# Editing a nanobody against a bacterial cyclase/dehydrase

Target, a bacterial cyclase/dehydrase: MPGATRTIVINAPIEKVFDVITQYERYPEFLPEVKEIRTANRKGDTVDVHYKVDVMKTVRYSIRVVEERPRRMAWTFIEGEVMKDNKGSWLLEAEGEGKTRATYNVEMALGLLVPKAVVNALVDTSLPKMLDAFKKRAEAP

Starting nanobody: QLQLVESGGGLVQAGGSMRLSCAASRNVGRFLIGWHRQAPGKQRELVAKILDDDTGYADSVKGRFTISRDNTKNTVYLQMNSLKVEDTAVYYCAAARWPVLAVYWGQGTQVTVSS

The predicted pose of the binder on its target:
């Protein structure tokens, strides 16, 4: 299953970074591809997250999230259009005063084959931009 | 629905230059745009990519090919200089966007480099 792992350093305390990562319904405020997020079925540390993403047409998918505040958020796939599987995690480690080392991992399976070259190109370009958006959001006052 | 149409291909002598165009049916400003090529009997390969102002190239074309974008015309260009016979291929443009890995392809344009 195609996937990527990346680590970045965010100049914000781990609790603030975790808040940004878990405020799912605010993702449209800083992730241009995300049109809408709705959460449902919260049971303690588990919540279902329903995405609408806008890539020429609206594509919907849903993930089940397990939150292990403040160090880990992980998800597995519930259902989606086009997509056959989507799983991954954020792992956060405090790194000195006011800094967080954040490791993002994602694995996806699509209904259509996506050429490896396109996946690699997206991993090299679009994924870092998405991670930078999270970093900027967490570092904002 | 996004449609991509390539143009500018044709026959060129080795050492020559050619510019390909990829016209998009709507704004693709947030898409990763790539030029891919497929020579006879070979797998399709990415040769150049652009997202915003960030560009990247395959080692085989670095220094010879330049990708650029004109968002006012919804068009991405591939300037190919110092062409070699091994550059002979059908060239396709593609548009893709994270996190949904849908890929939109053009129909392709033939580039033939003669010795």
């Amino acid at each position: 299953m195609p996937g990527a792992t990346r680590t970045i350093v965010i100049n914000a305390p781990i609790e603030k970074v975790f808040d940004v990562i878990t405020q799912y319904e605010r993702y449209p405020e800083f992730l241009p591809e995300v049109k809408e997020i709705r959460t449902a079925n919260r049971k303690g540390d588990t919540v279902d997250v329903h995405y609408k993403v806008d890539v020429m047409k609206t594509v919907r998918y849903s993930i089940r999230v397990v939150e292990e505040r403040p160090r880990r958020m992980a998800w597995t796939f519930i259902e989606g259009e086009v997509m056959k599987d989507n799983k991954g995690s954020w792992l956060l480690e405090a790194e000195g005063e006011g800094k967080t080392r954040a490791t993002y991992n994602v694995e996806m399976a699509l209904g259509l084959l996506v050429p490896k070259a396109v996946v690699n190109a997206l991993v090299d370009t679009s994924l870092p931009k998405m991670l930078d958006a999270f970093k900027k959001r967490a570092e904002a006052p | 629905q996004l449609q991509l149409v390539e143009s500018g291909g044709g026959l060129v002598q080795a050492g020559g230059s050619m510019r390909l165009s990829c016209a998009a049916s709507r704004n693709v400003g947030r898409f990763l745009i790539g030029w891919h090529r497929q020579a006879p009997g070979k797998q399709r390969e990415l040769v150049a990519k652009i997202l915003d102002d960030d560009t990247g190239y395959a080692d085989s074309v670095k220094g010879r090919f330049t990708i650029s974008r004109d968002n006012t015309k919804n068009t991405v260009y591939l300037q190919m200089n110092s062409l070699k016979v091994e550059d002979t291929a059908v060239y396709y443009c593609a548009a893709a966007r994270w996190p949904v890995l849908a890929v939109y392809w053009g129909q392709g344009t033939q580039v033939t480099v003669s010795s």

Every structure and effect described here was predicted by computer, and binding was never measured.

## The CDR1 and CDR3 loops

The first mutant, Leu32His + Arg97His, greatly underperformed in silico against the starting nanobody, which served as the initial reference. In CDR1, Leu32 had rested on the target's helical Ala121, Leu122 and Thr125. In CDR3, Arg97 had touched target Val55, formed a salt bridge with Glu33 and hydrogen-bonded to the backbone of target Asp54. The mutant could not be placed reliably on the target, and the loss could not be assigned to either histidine alone.

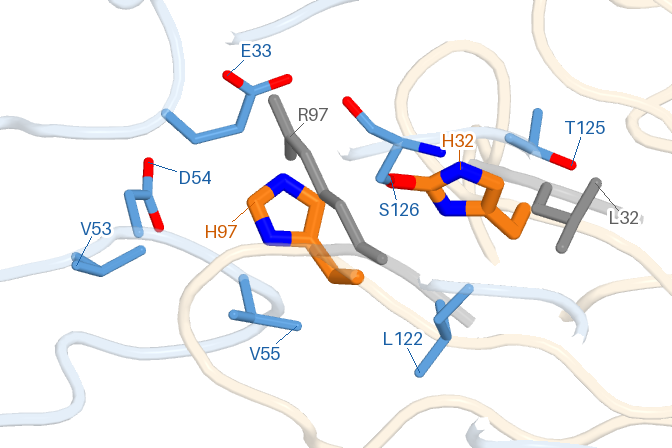
Leu32His + Arg97His, with old side chains in gray, new ones in orange and target residues, including Glu33, Val55 and Leu122, in blue. Each close-up shows one of several predicted models, with close polar atoms joined by dashes; the text follows the consensus of the predictions, so the two can differ.

With Pro99Leu in CDR3, computed binding went up. Proline had only grazed target Glu33, Val53, Tyr61 and Met108, whereas leucine settled against Glu33 and Val53. Its neighbors also gained contacts, Trp98 with target Val123 and Val100 with target Val55 and Tyr61. A longer nonpolar side chain on a less constrained backbone may have seated the whole loop better. This mutant became the reference.

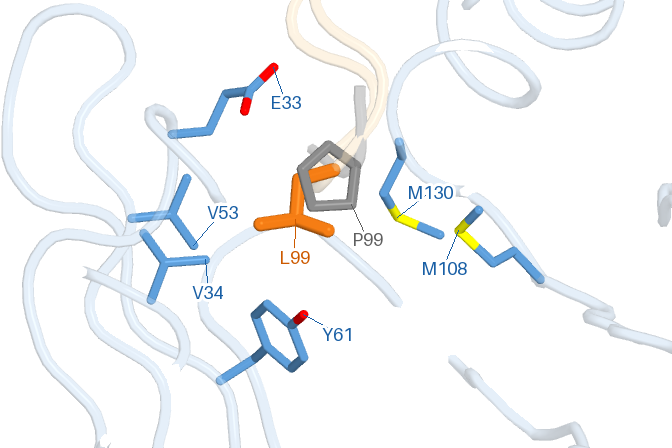
Pro99Leu beside target Glu33, Val53, Tyr61 and Met108.

Arg26Ser in CDR1 left predicted binding about the same. Arginine had lain against target Met56, which the short serine scarcely reached, and binder Lys49 exchanged its packing on target Thr125 for a hydrogen bond. The contact between Arg26 and Met56 seemed to be worth little, and the reference was kept.

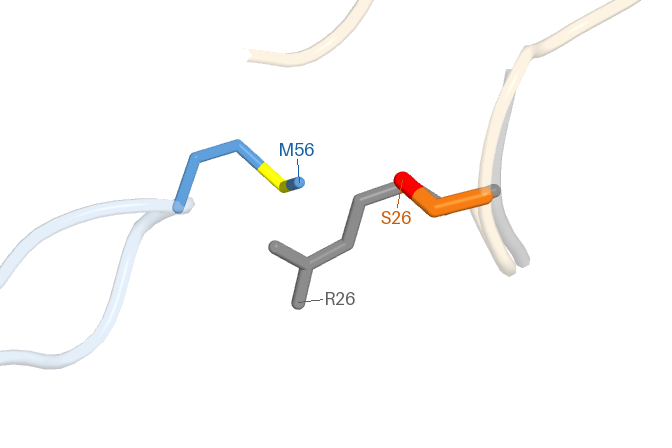
Arg26Ser beside target Met56.

## CDR2 and the center of CDR3

Leu51Gly made predicted binding far weaker. This CDR2 leucine had covered Thr125, Ser126 and Lys129 on a helical stretch of the target, and without it the model found no dependable arrangement of the complex. Glycine probably removed useful packing surface, and it may also have loosened the loop.

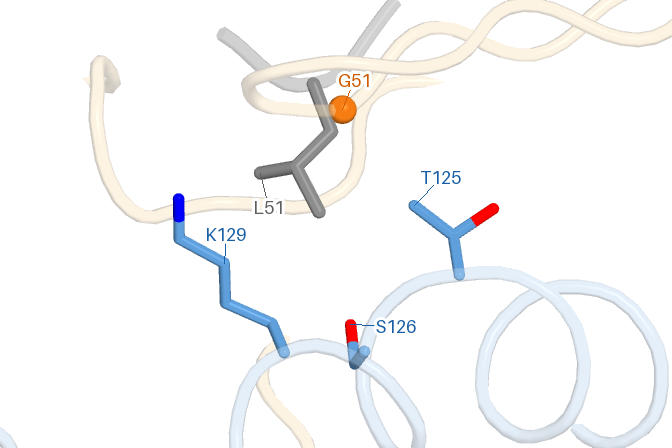
Leu51Gly opposite target Thr125, Ser126 and Lys129.

The double mutant Asp54Arg + Leu99Pro was far inferior by the score. Binder Asp54, in CDR2, had made no consistent contact in the reference, and arginine only brushed target Thr125, Pro128 and Lys129. The restored proline kept target Val53 but no longer packed against Glu33, while Trp98 lost target Leu127 and Val100 lost target Val55 and Met83. Undoing the earlier gain probably contributed, although a positive charge near Lys129 could have added to the cost.

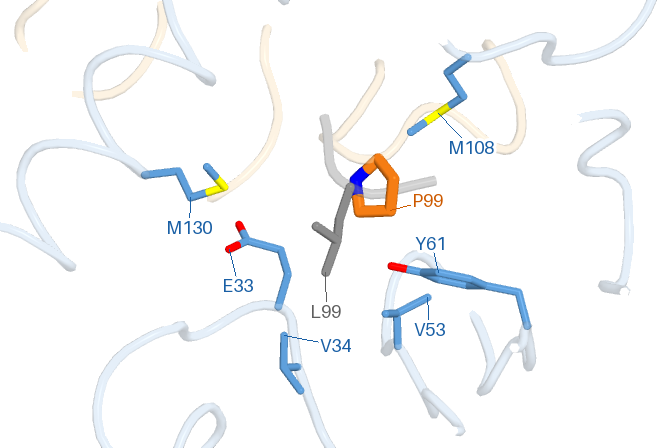
The Leu99Pro edit among target Glu33, Val53 and Tyr61.

Computed binding fell sharply with Trp98Ile + Leu99Tyr. Trp98 had occupied a largely hydrophobic site formed by target Val106, Met108, Leu122, Val123, Ser126 and Leu127, while Leu99 had met Glu33 and Val53. The mutant gave no trustworthy structure of the complex. Isoleucine may have underfilled the first site, or tyrosine may have crowded the second, but the two effects could not be separated.

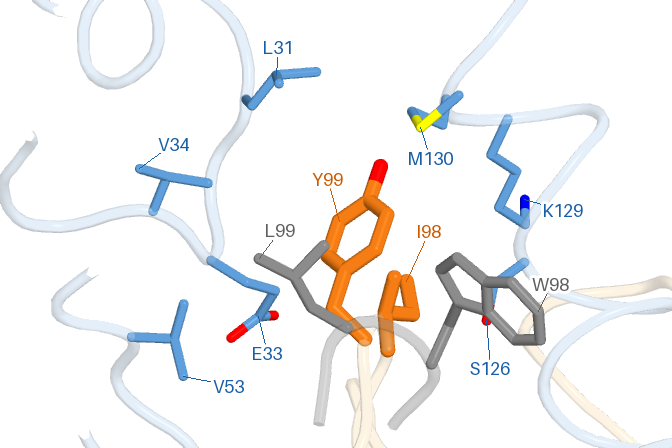
Trp98Ile + Leu99Tyr near target Glu33, Val53, Ser126 and Met130.

## Contacts with target Met56 and the helical face

Arg26Gln performed on a par with the reference in silico and was not carried forward. Glutamine preserved the contact with target Met56. Since arginine, serine and glutamine all fared alike, neither charge nor length appeared to matter much here.

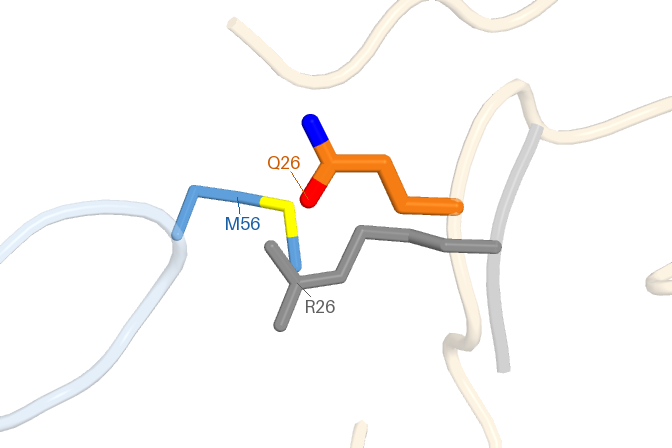
Arg26Gln next to target Met56.

For Leu51Asp, predicted binding was much weaker. Leucine's contacts with target Thr125, Ser126 and Lys129 gave way to an uncertain placement of the nanobody. Aspartate might in principle have paired with the lysine, but it is short and costly to strip of water. Together with the glycine result, this suggested a need for nonpolar bulk at position 51, even opposite polar residues.

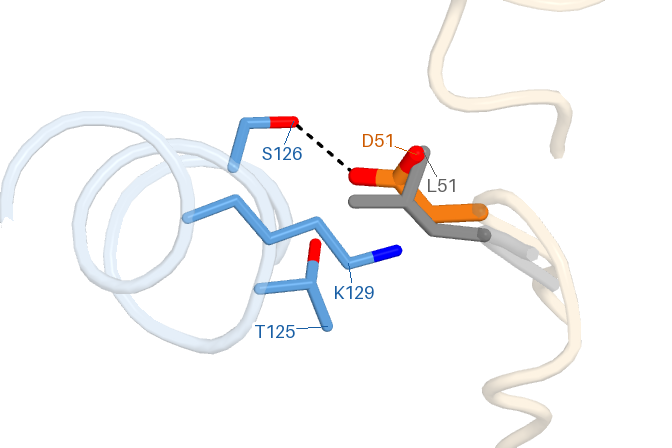
Leu51Asp facing target Thr125, Ser126 and Lys129.

Val103Lys, late in CDR3, underperformed by a wide margin in silico. Valine had sat against Val118 in the target's helix, and the lysine mutant had no well-defined binding position. The likely cause was a long, charged side chain introduced into a hydrophobic patch.

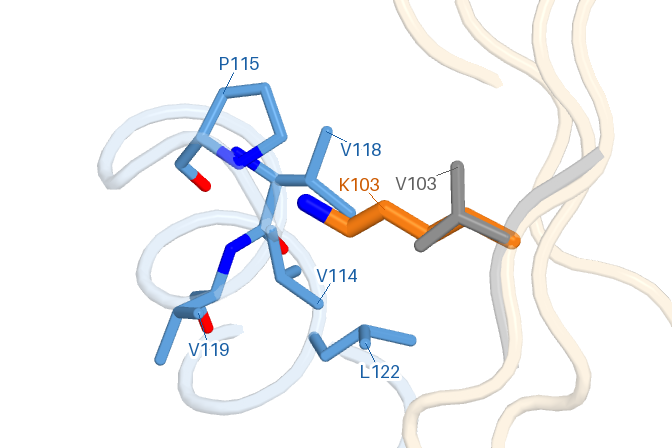
Val103Lys, laid onto the reference pose, near target Val114, Pro115 and Val118.

Leu32Trp sent computed binding steeply down. The CDR1 leucine had fitted against target Ala121, Leu122 and Thr125, but no convincing complex emerged with tryptophan. Hydrophobicity alone was apparently insufficient, and the large indole ring may have had no room against the helix.

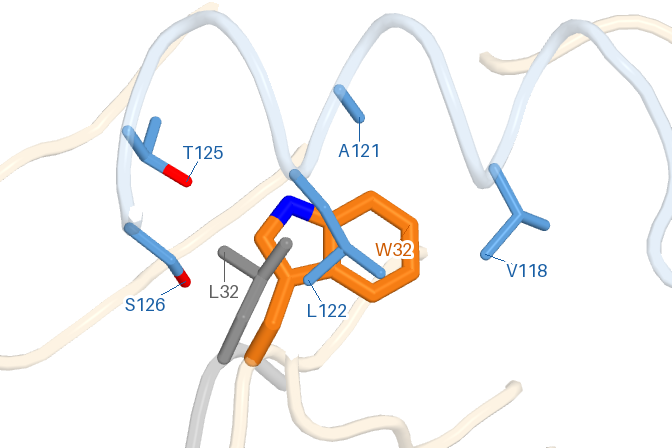
Leu32Trp against target Ala121, Leu122 and Thr125.

The CDR2 charge reversal Asp52Arg was inferior by the score. Aspartate had formed a salt bridge with target Lys129, whereas arginine found no lasting partner. Binder Val100 also lost its contact with target Met83. The simplest reading was that an attraction to the lysine had been replaced by repulsion.

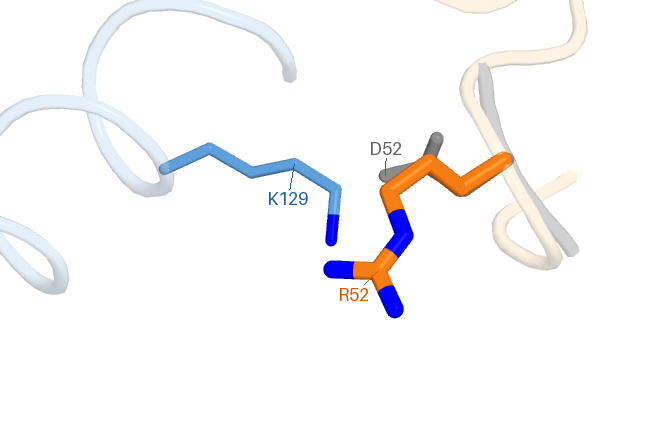
Asp52Arg beside target Lys129.

## CDR3 and the target's strands

Predicted binding became far weaker with Leu99Gly. Leucine had contacted target Glu33 and Val53, and the glycine mutant could not be positioned with any certainty. Glycine, like leucine, lacks proline's backbone constraint, so the advantage of Leu99 probably depended on its side chain and not merely on a freer loop.

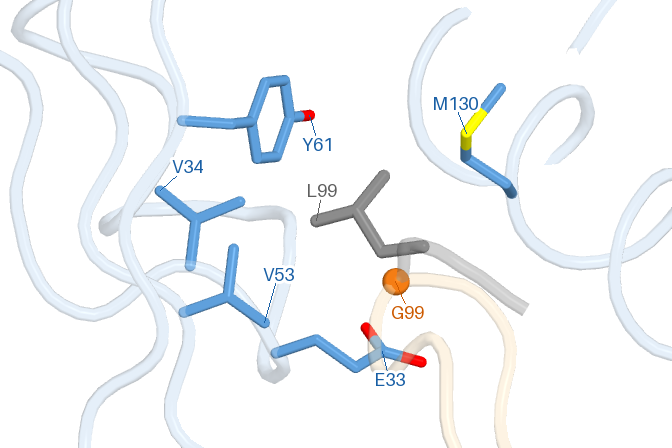
Leu99Gly, laid onto the reference pose, near target Glu33, Val53 and Tyr61.

Arg97Ala outperformed the reference in silico. Alanine kept the contact with target Val55 but gave up the salt bridge to Glu33 and the hydrogen bond to the backbone of target Asp54. In CDR1, binder Arg30 took over that hydrogen bond and added a salt bridge to the same aspartate, while Arg26 bonded to the backbone of Val55. Removing the bulky arginine may have let CDR1 engage more closely, outweighing the lost ion pair. The mutant, which also carried Pro99Leu, became the reference.

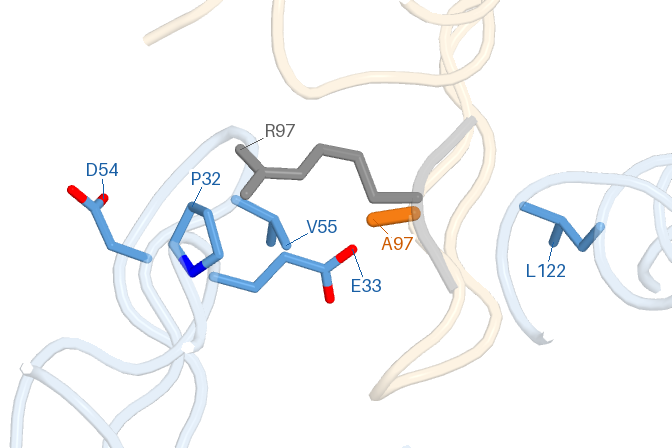
Arg97Ala among target Glu33, Asp54 and Val55.

Arg30Ser + Trp98Arg proved greatly inferior by the score. Arg30 had touched target Pro32 besides bonding to target Asp54. Trp98 had filled its hydrophobic site and hydrogen-bonded through its backbone to target Glu33. No reliable complex was obtained for the mutant. Burying a charge in place of the tryptophan was a plausible cause, but the loss of Arg30 could also have mattered.

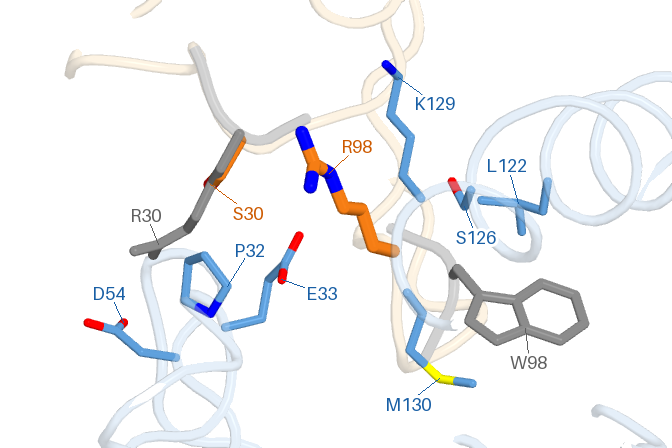
Arg30Ser + Trp98Arg with target Pro32, Glu33, Asp54 and Leu122.

With Leu51Gln + Val100Phe, computed binding went down. Glutamine retained leucine's partners and added hydrogen bonding to target Ser126. Phenylalanine kept target Val53, Val55 and Tyr61 but traded Met83 for Val59. Elsewhere, binder Val103 and Trp105 gained contacts with target Val114 and Pro115, respectively, while Arg30 lost its bonds to target Asp54 and Trp98 its backbone bond to Glu33. Either edit might have shifted the nanobody enough to cost more than the new contacts returned.

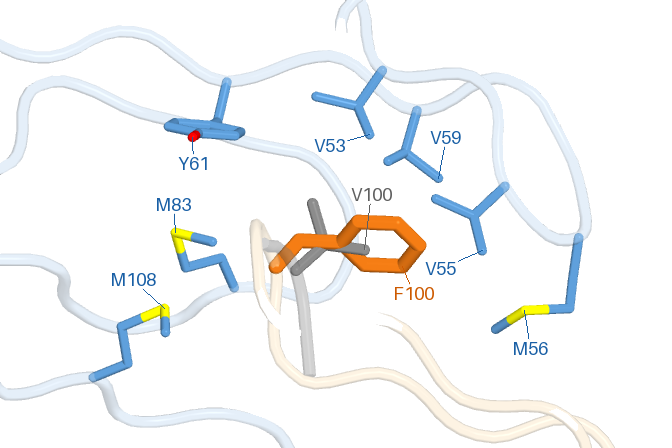
The Val100Phe edit among target Val53, Val55, Val59, Tyr61 and Met83.

Phe31Leu + Leu101Ile gave stronger predicted binding. In CDR1, the smaller leucine still met target Val55. In CDR3, isoleucine kept target Met108 and Leu110, left Pro2 and reached Val114 and Leu122. Binder Leu4 and Tyr104 gained contacts with target Met56 and Val55, respectively, although Trp98, Leu99 and Val100 each shed some packing. The reshaped hydrophobic surface seemed to fit better overall, but neither edit could be credited alone. Both entered the reference.

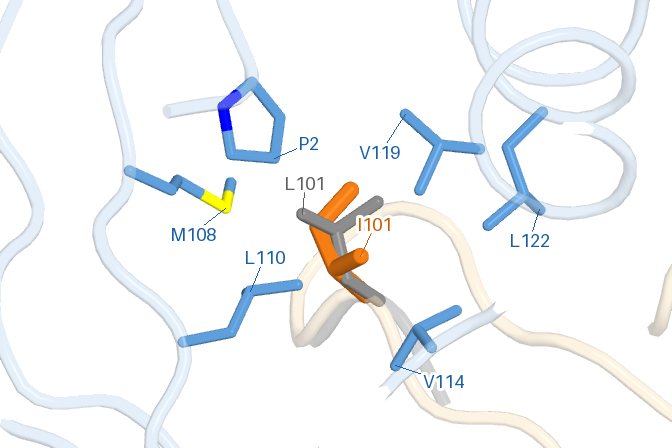
The Leu101Ile edit among target Met108, Leu110, Val114 and Leu122.

Ile101Pro underperformed severely in silico. Proline still touched target Met108 and Leu110 but no longer reached Val114 or Leu122. Binder Ala97 lost target Val55, and the backbones of Trp98 and Leu99 lost their hydrogen bonds to target Glu33, despite new packing by Leu99 against Glu33 and Met130. The rigid ring probably distorted the loop well beyond the edited position.

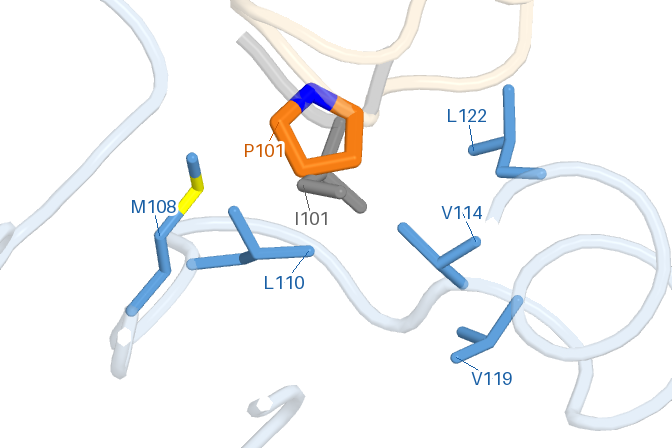
Ile101Pro with target Met108, Leu110, Val114 and Leu122.

## The interface as a whole

The best design combined Phe31Leu + Arg97Ala + Pro99Leu + Leu101Ile. Its predicted binding was far stronger than that of the starting nanobody, and its interface was modelled with confidence.

Final nanobody: QLQLVESGGGLVQAGGSMRLSCAASRNVGRLLIGWHRQAPGKQRELVAKILDDDTGYADSVKGRFTISRDNTKNTVYLQMNSLKVEDTAVYYCAAAAWLVIAVYWGQGTQVTVSS

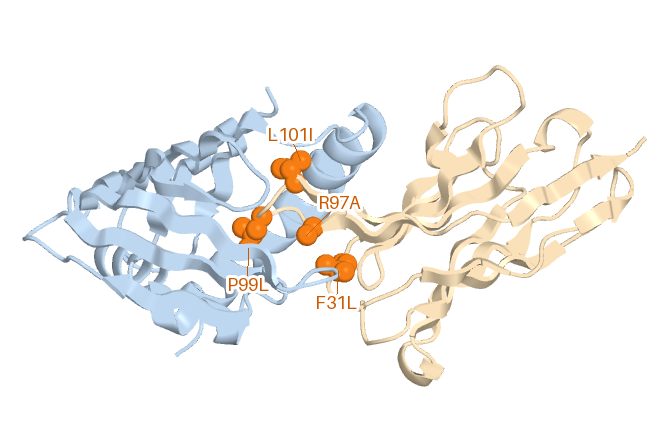
The final complex, with the target in pale blue, the nanobody in pale orange and the side chains that differ from the start as orange spheres.

The predictions favored a hydrophobic CDR3 spanning the target's strands and helical face. It offered a large aromatic Trp98 to target Val106, Leu122, Val123 and Leu127, a leucine at 99 to Val53, and a compact Val100 to Val53, Val59, Tyr61 and Met83. Branched Ile101 and Val103 covered the patch around target Leu110, Val114 and Val118, and the loop's backbone hydrogen-bonded to target Glu33. Small alanine was preferred to arginine at 97. The preferences at 98 and 100, like those for leucine at 31 and for isoleucine over leucine at 101, rested only on paired edits.

Along the helical face, the predictions favored medium-sized aliphatic side chains at binder positions 32 and 51, with an acidic residue at 52 near target Lys129. Position 26 tolerated both polar replacements tried. The changes to avoid were glycine at 51 or 99, proline at 99 or 101, a bulky ring at 32, a negative charge at 51, and a positive charge at 52 or 103.